Editing an antibody Fv against a DUF6471 domain-containing protein

An arginine projected from a helix in the largely basic site on this target, a DUF6471 domain-containing protein from Sphingomonadales. The starting antibody met it with an aspartate, a leucine and a tyrosine. All structures and effects described here came from computation, not from experiment.

Target sequence: MPVSYQMPSDRREWQHFVRAYLKAIMLLRGFTYQTLSEALSSKLGVEMHADQLRKLIHRGAFKAEFLLQCAVAMGIESLDMPRFESLTERGKR

Starting Fv: VH: EVQLVESGGGLVQPGGSLRLSCAASGFTFNFYIMHWVRQAPGKGLEWVASIDPFLLEIYYADSVKGRFTISADTSKNTAYLQMNSLRAEDTAVYYCARADYYEPEGFDYWGQGTLVTVSS VL: DIQMTQSPSSLSASVGDRVTITCRASQSIGNDLAWYQQKPGKAPKLLIYSASTLQSGVPSRFSGSRSGTDFTLTISSLQPEDFATYYCQQDYSLPLTFGQGTKVEIK

Co-folded model of the target and the binder:
Amino acid sequence: MPVSYQMPSDRREWQHFVRAYLKAIMLLRGFTYQTLSEALSSKLGVEMHADQLRKLIHRGAFKAEFLLQCAVAMGIESLDMPRFESLTERGKR
Amino acid sequence: EVQLVESGGGLVQPGGSLRLSCAASGFTFNFYIMHWVRQAPGKGLEWVASIDPFLLEIYYADSVKGRFTISADTSKNTAYLQMNSLRAEDTAVYYCARADYYEPEGFDYWGQGTLVTVSS
Amino acid sequence: DIQMTQSPSSLSASVGDRVTITCRASQSIGNDLAWYQQKPGKAPKLLIYSASTLQSGVPSRFSGSRSGTDFTLTISSLQPEDFATYYCQQDYSLPLTFGQGTKVEIK
Repeated sequence: MPVSYQMPSDRREWQHFVRAYLKAIMLLRGFTYQTLSEALSSKLGVEMHADQLRKLIHRGAFKAEFLLQCAVAMGIESLDMPRFESLTERGKR
Repeated sequence: EVQLVESGGGLVQPGGSLRLSCAASGFTFNFYIMHWVRQAPGKGLEWVASIDPFLLEIYYADSVKGRFTISADTSKNTAYLQMNSLRAEDTAVYYCARADYYEPEGFDYWGQGTLVTVSS
Repeated sequence: DIQMTQSPSSLSASVGDRVTITCRASQSIGNDLAWYQQKPGKAPKLLIYSASTLQSGVPSRFSGSRSGTDFTLTISSLQPEDFATYYCQQDYSLPLTFGQGTKVEIK
């Protein structure tokens, strides 16, 4: 029985995936845009207002270095690769 | 063809309630942010509320916070605006509009609007 | 909140005129500005997003530009169908805010 899962097929779907991934990590770790903004500033000296952080994350076009900065700010030492369809099904409920 | 169709407007007394619907078609609903924007007679445009139906993120203008509730049913491709404790100042045409979260920063498609009149 | 101040509030112009409408943001918003056209009884129509990018299907006589916090919509040669009310809108920060509108009337 093959295990089948959808992969992003174009740039927009990849951006949808990465925005969902970072947002899911924030939810799991109990961070809001405000508290992530504070953590980026206090731990890494990265200054970004919560509104700008929200827009950057929503666009799903941030650089890999930004993803790692967020992970460090949230105290994460490893990143798991989630399945695209798991993240994309959230809104259907 | 992208379409947004609002419904549910009408005449209501102050303190009353109405539920607006915005039925969407012709696009992938989860890839867009849905907005409600209103326009009082003879006045300009005022943003009311937004929902990202995938991330389940919701935002309100201060003037409606606590009285209005935006929601979405992704299985029906429909956004809703539940309006409670209506005031005369809420009298307006209510538009739903969509925005692409990725590239454009504008509302690229709008419905035709539905009129809400709050009057005794 | 970011205030968007349009000028003028109205203007009269003839077909063929060059028309300029200005929108000033109360703080820096980068290029996160859109322009809309609205005719009586109709929904707004997006003309320009990201300050200067023309929406698909919009005639090339429309253009947008930015200088600091000042944004300009230009209609290079006004046509009969361009008599309408124009709004700017920032998408930099919540709450999303619109300018008060500029009515372009026939002279």

Numbering is sequential along each chain, which makes that arginine target R19. Each trial was compared with the parent, the best design up to then, and its edits were carried forward only where stated.

1. Heavy-chain F31→M + light-chain D32→S made predicted binding far weaker. F31, in CDR-H1, had rested against target R12, E13 and H16, while D32, in CDR-L1, had formed a salt bridge with target K55. The variant could not be placed reliably, and losing either the ring or the charge could have been responsible.

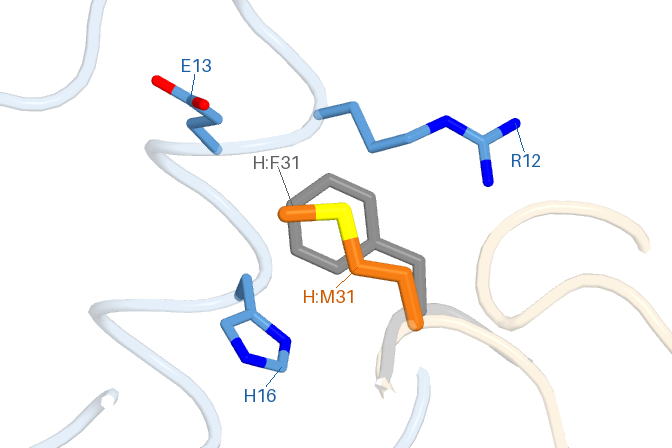
Heavy-chain F31→M laid onto the parent's pose, with the old side chain gray, the new one orange, and target R12, E13 and H16 blue. Here and below, any dashes link polar atoms that lie close in one sampled model; only those that persist from model to model count as bonds in the text.

2. Heavy-chain E57→D + Y101→F left predicted binding about the same. In CDR-H2, the shorter acid kept the salt bridge to target K23 and the hydrogen bonds to target Y33 and H58. In CDR-H3, F101 gave up the hydrogen bond to target H16 but still touched H16 and R19, now along with R12, Q15 and R59. Broader packing may have offset the missing hydroxyl.

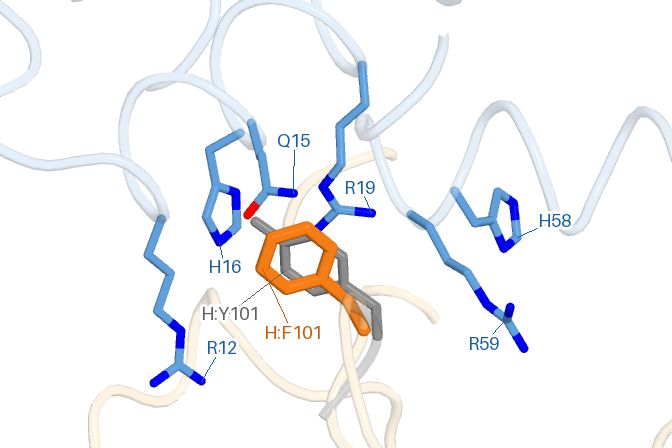
Heavy-chain Y101→F among target R12, Q15, H16, R19 and R59.

3. With heavy-chain F31→D + Y102→G, predicted binding was much weaker. Gone were the ring against target R12, E13 and H16 and the CDR-H3 tyrosine that had touched and hydrogen-bonded to target Q15. No dependable pose emerged, but lost aromatic surface was a plausible cause.

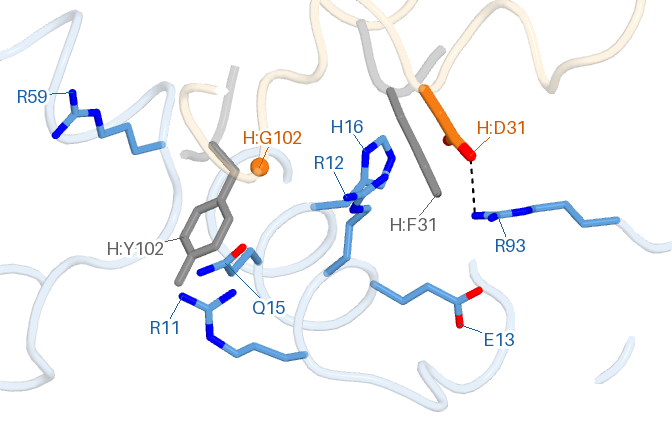
Heavy-chain F31→D + Y102→G near target R12, E13, Q15 and H16.

4. Heavy-chain L55→V + light-chain S93→G gave weaker predicted binding. L55, in CDR-H2, had lain against target R19 and K23, and S93, in CDR-L3, against target D51. Valine may have been too short, or glycine too flexible, though the new contacts were uncertain.

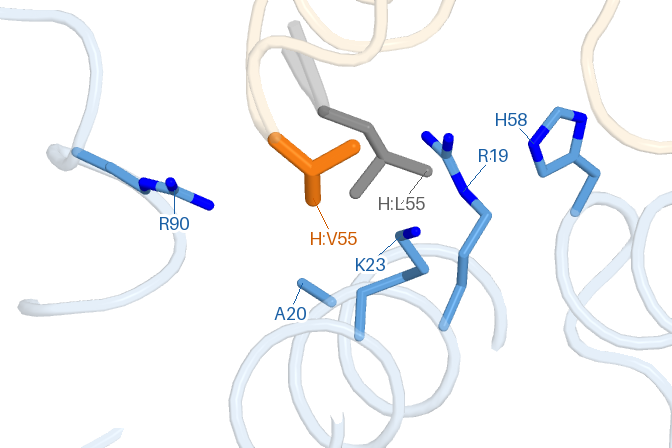
Heavy-chain L55→V beside target R19, A20 and K23.

5. Heavy-chain L55→H + light-chain Y92→T weakened predicted binding greatly, leaving no trustworthy placement. Polar histidine may have suited the aliphatic stems of target R19 and K23 less well than leucine. In CDR-L3, Y92 had leaned on target Q52 and hydrogen-bonded to it through the backbone; threonine could in principle keep that bond, but offered less surface.

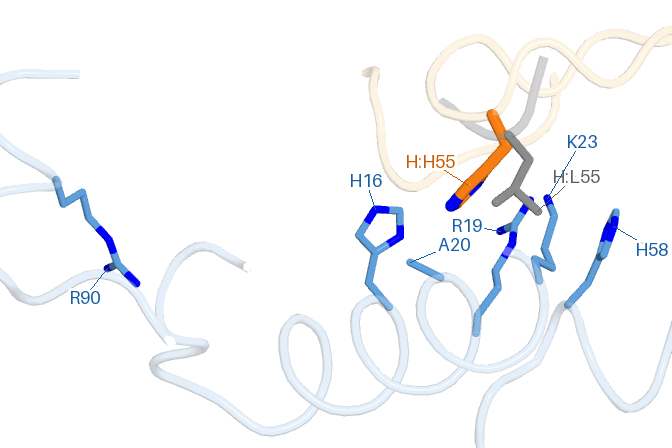
Heavy-chain L55→H beside target R19, K23 and H58.

6. After heavy-chain Y32→F + D52→S, predicted binding was far weaker. Y32, in CDR-H1, had only grazed target R12, whereas D52, in CDR-H2, had made a salt bridge with target R19. Removing that charge seemed the likelier cause, although the pose was unresolved and neither edit was tried alone.

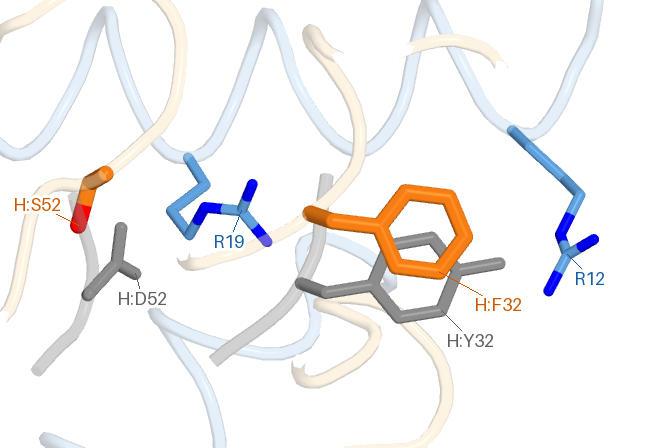
Heavy-chain Y32→F + D52→S with target R12 and R19.

7. Heavy-chain D100→Q + light-chain Y92→K produced much weaker predicted binding. The first edit neutralized the CDR-H3 partner of target R12, and the second replaced the ring against target Q52 with a cation. Both made the antibody more positive, probably a poor match for this basic surface, but no reliable model showed how.

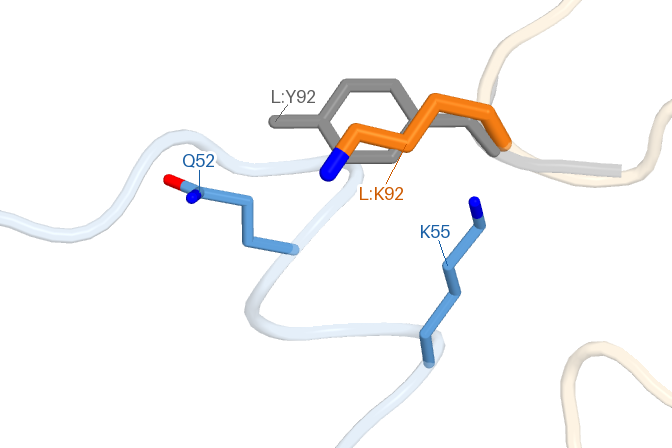
Light-chain Y92→K near target Q52 and K55.

8. Heavy-chain Y101→S + Y102→F made predicted binding far stronger. Y101 had covered target H16 and R19, while Y102 had engaged only target Q15. Now S101 hydrogen-bonded to target R19, and F102 spread across target R12, Q15, H16 and R19. Heavy-chain N30 gained a backbone hydrogen bond with R19, and heavy-chain L55 traded that arginine for target H58. The small serine apparently made room for the neighboring ring to lie along the helix. Both edits were carried forward.

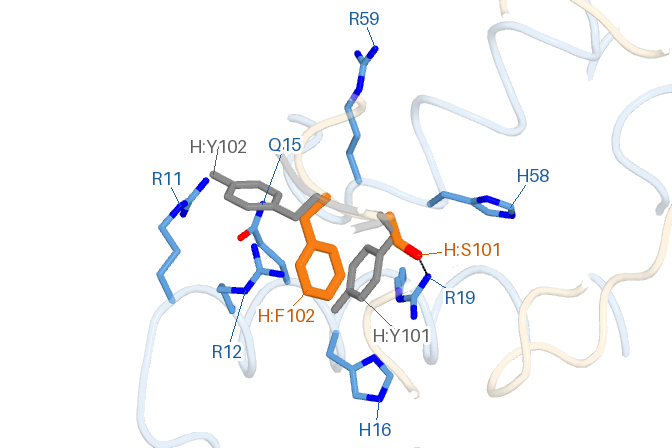
Heavy-chain Y101→S + Y102→F with target R12, Q15, H16 and R19.

9. Heavy-chain F31→L + S101→G left predicted binding far weaker. Leucine kept contact with target H16 but not R12 or E13, and glycine hydrogen-bonded to target R19 through the backbone. That arginine also lost its bond with heavy-chain N30 and its salt bridge with heavy-chain D52, suggesting a cost from both thinner packing and a disrupted polar network.

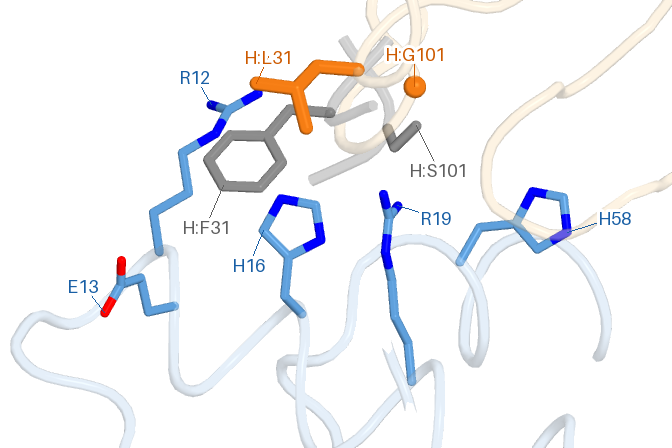
Heavy-chain F31→L + S101→G with target R12, E13, H16 and R19.

10. With heavy-chain D100→W + F102→W, predicted binding became much weaker, and the complex could not be modelled with confidence. The acid paired with target R12 was gone, and the indoles may have been too bulky where phenylalanine had fitted against target R12, Q15, H16 and R19.

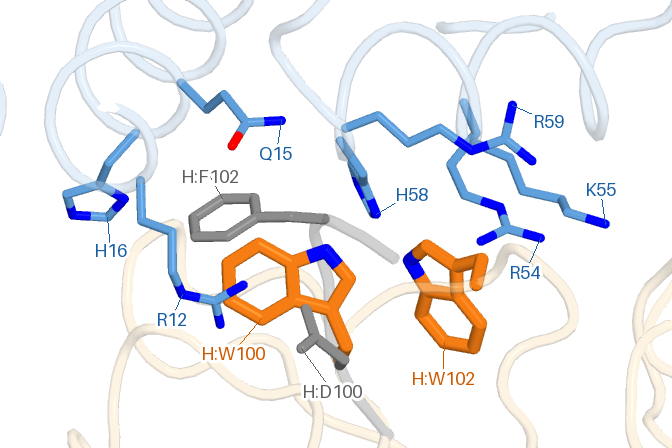
Heavy-chain D100→W + F102→W laid onto the parent's pose, near target R12, Q15, H16 and R59.

11. Heavy-chain L55→R + S101→R weakened predicted binding sharply. L55 had touched target K23 and H58, and S101 had hydrogen-bonded to target R19. Long cations there plausibly brought repulsion and crowding, though their placement remained uncertain.

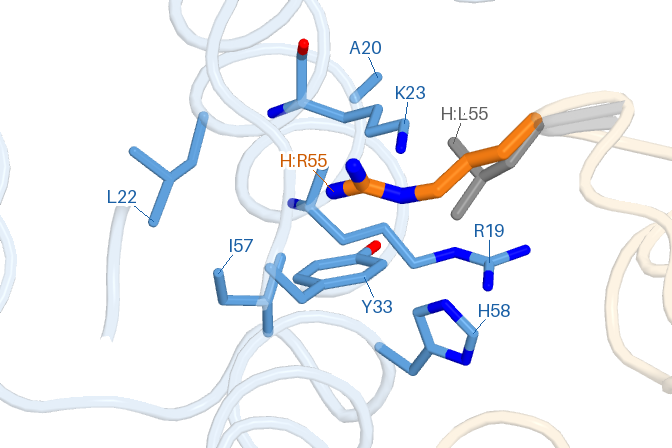
Heavy-chain L55→R laid onto the parent's pose, near target R19, K23 and H58.

12. Light-chain D32→Y + S93→H resulted in far weaker predicted binding. Tyrosine lay against target K55 where aspartate had formed a salt bridge, and light-chain Y92 lost its backbone hydrogen bond with target Q52. H93 kept the contact with target D51 and added a hydrogen bond, which apparently did not make up for those losses.

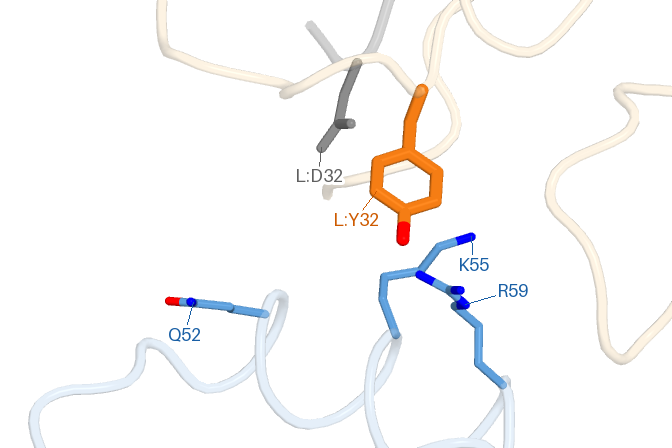
Light-chain D32→Y with target Q52, K55 and R59.

13. Heavy-chain I33→E + light-chain S93→F gave stronger predicted binding. Serine had touched only target D51, whereas phenylalanine also reached H49 in a target loop, and light-chain L94 gained a backbone hydrogen bond with D51. In CDR-H1, I33 had skimmed target H58, and E33 only brushed target R54 and H58. The ring offered the more visible explanation, but the added negative charge may also have helped. Both edits were carried forward.

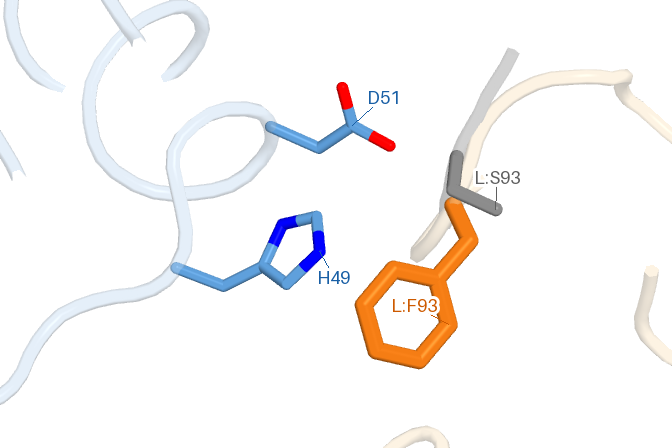
Light-chain S93→F with target H49 and D51.

14. After heavy-chain L56→G + E105→D, predicted binding was far weaker. Neither L56 in CDR-H2 nor E105 in CDR-H3 had touched the target consistently. D105 formed a salt bridge with target R59, but the pose shifted. Heavy-chain F31 left target R12 for R19 and A20, and heavy-chain N30 and D52 lost their hold on R19. The original residues may have mattered indirectly, by shaping their loops.

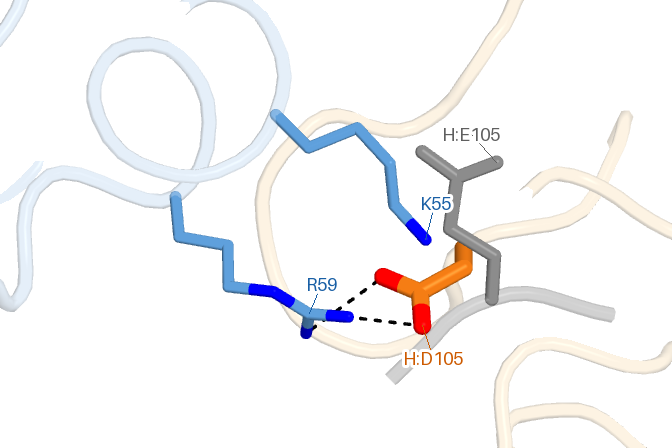
Heavy-chain E105→D near target K55 and R59.

15. Light-chain D91→W + L94→R made predicted binding much weaker. D91, in CDR-L3, had held target K55 by a salt bridge and a backbone hydrogen bond, and tryptophan hardly reached it. R94 paired with target D51 but put a like charge beside target R54, where leucine had rested. New heavy-chain salt bridges to R54 apparently could not compensate, and those to target R11 and R19 were lost.

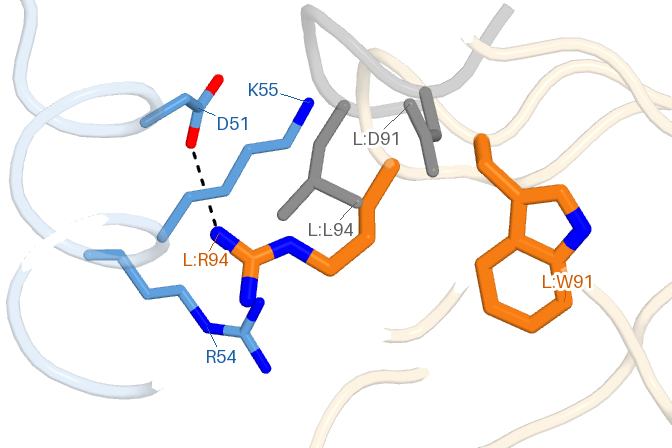
Light-chain D91→W + L94→R with target D51, R54 and K55.

16. Heavy-chain F31→Y + light-chain G30→N left predicted binding essentially unchanged. Tyrosine stayed against target H16 but not R12, and heavy-chain E103 lost its salt bridge with target R11. Light-chain position 30 made no lasting contact before or after. Keeping an aromatic ring against H16 may have been enough.

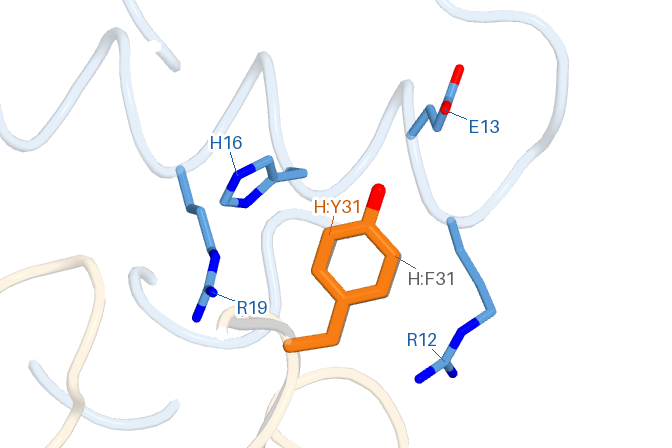
Heavy-chain F31→Y near target R12, E13, H16 and R19.

17. With heavy-chain L55→R + S101→N, predicted binding was far weaker, and no convincing pose was found. Arginine again replaced the leucine beside target K23 and H58, this time with a milder change to the serine that had bonded to target R19. That cast suspicion on R55, although asparagine might also have been too large.

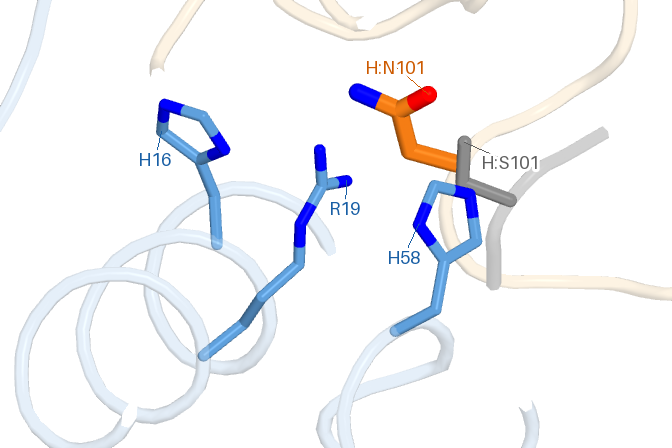
Heavy-chain S101→N near target H16, R19 and H58.

The best design came from trial 13 and carried heavy-chain I33→E + Y101→S + Y102→F and light-chain S93→F. Its predicted binding was far stronger than the starting design's, and its interface was modelled with moderate confidence.

Final Fv: VH: EVQLVESGGGLVQPGGSLRLSCAASGFTFNFYEMHWVRQAPGKGLEWVASIDPFLLEIYYADSVKGRFTISADTSKNTAYLQMNSLRAEDTAVYYCARADSFEPEGFDYWGQGTLVTVSS VL: DIQMTQSPSSLSASVGDRVTITCRASQSIGNDLAWYQQKPGKAPKLLIYSASTLQSGVPSRFSGSRSGTDFTLTISSLQPEDFATYYCQQDYFLPLTFGQGTKVEIK

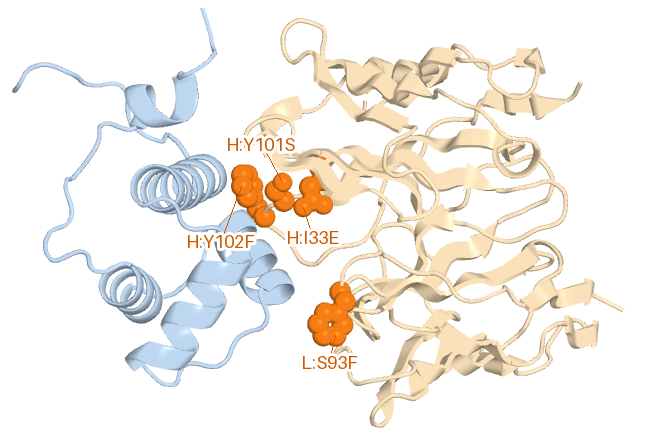
The final complex, with the target pale blue, the binder pale orange, and side chains that differ from the start as orange spheres.

The predictions favored acids facing the target's basic residues: heavy-chain D52 at target R19, heavy-chain D100 at R12, heavy-chain E57 or D57 at K23, and light-chain D32 and D91 at K55. Around target H16 they favored aromatic rings at heavy-chain 31 and 102, alongside the unedited heavy-chain F54, with F102 best accompanied by a small, polar S101. They also favored leucine at heavy-chain 55 and light-chain 94, and light-chain F93 against target H49 and D51 together with heavy-chain E33.

Because the edits came in pairs, preferences at single positions remained inferences. On that basis, the changes to avoid were removing paired acids, adding cations, replacing the ring at heavy-chain 31 with a nonaromatic side chain, and putting tryptophan or glycine at the loop positions where they were tried.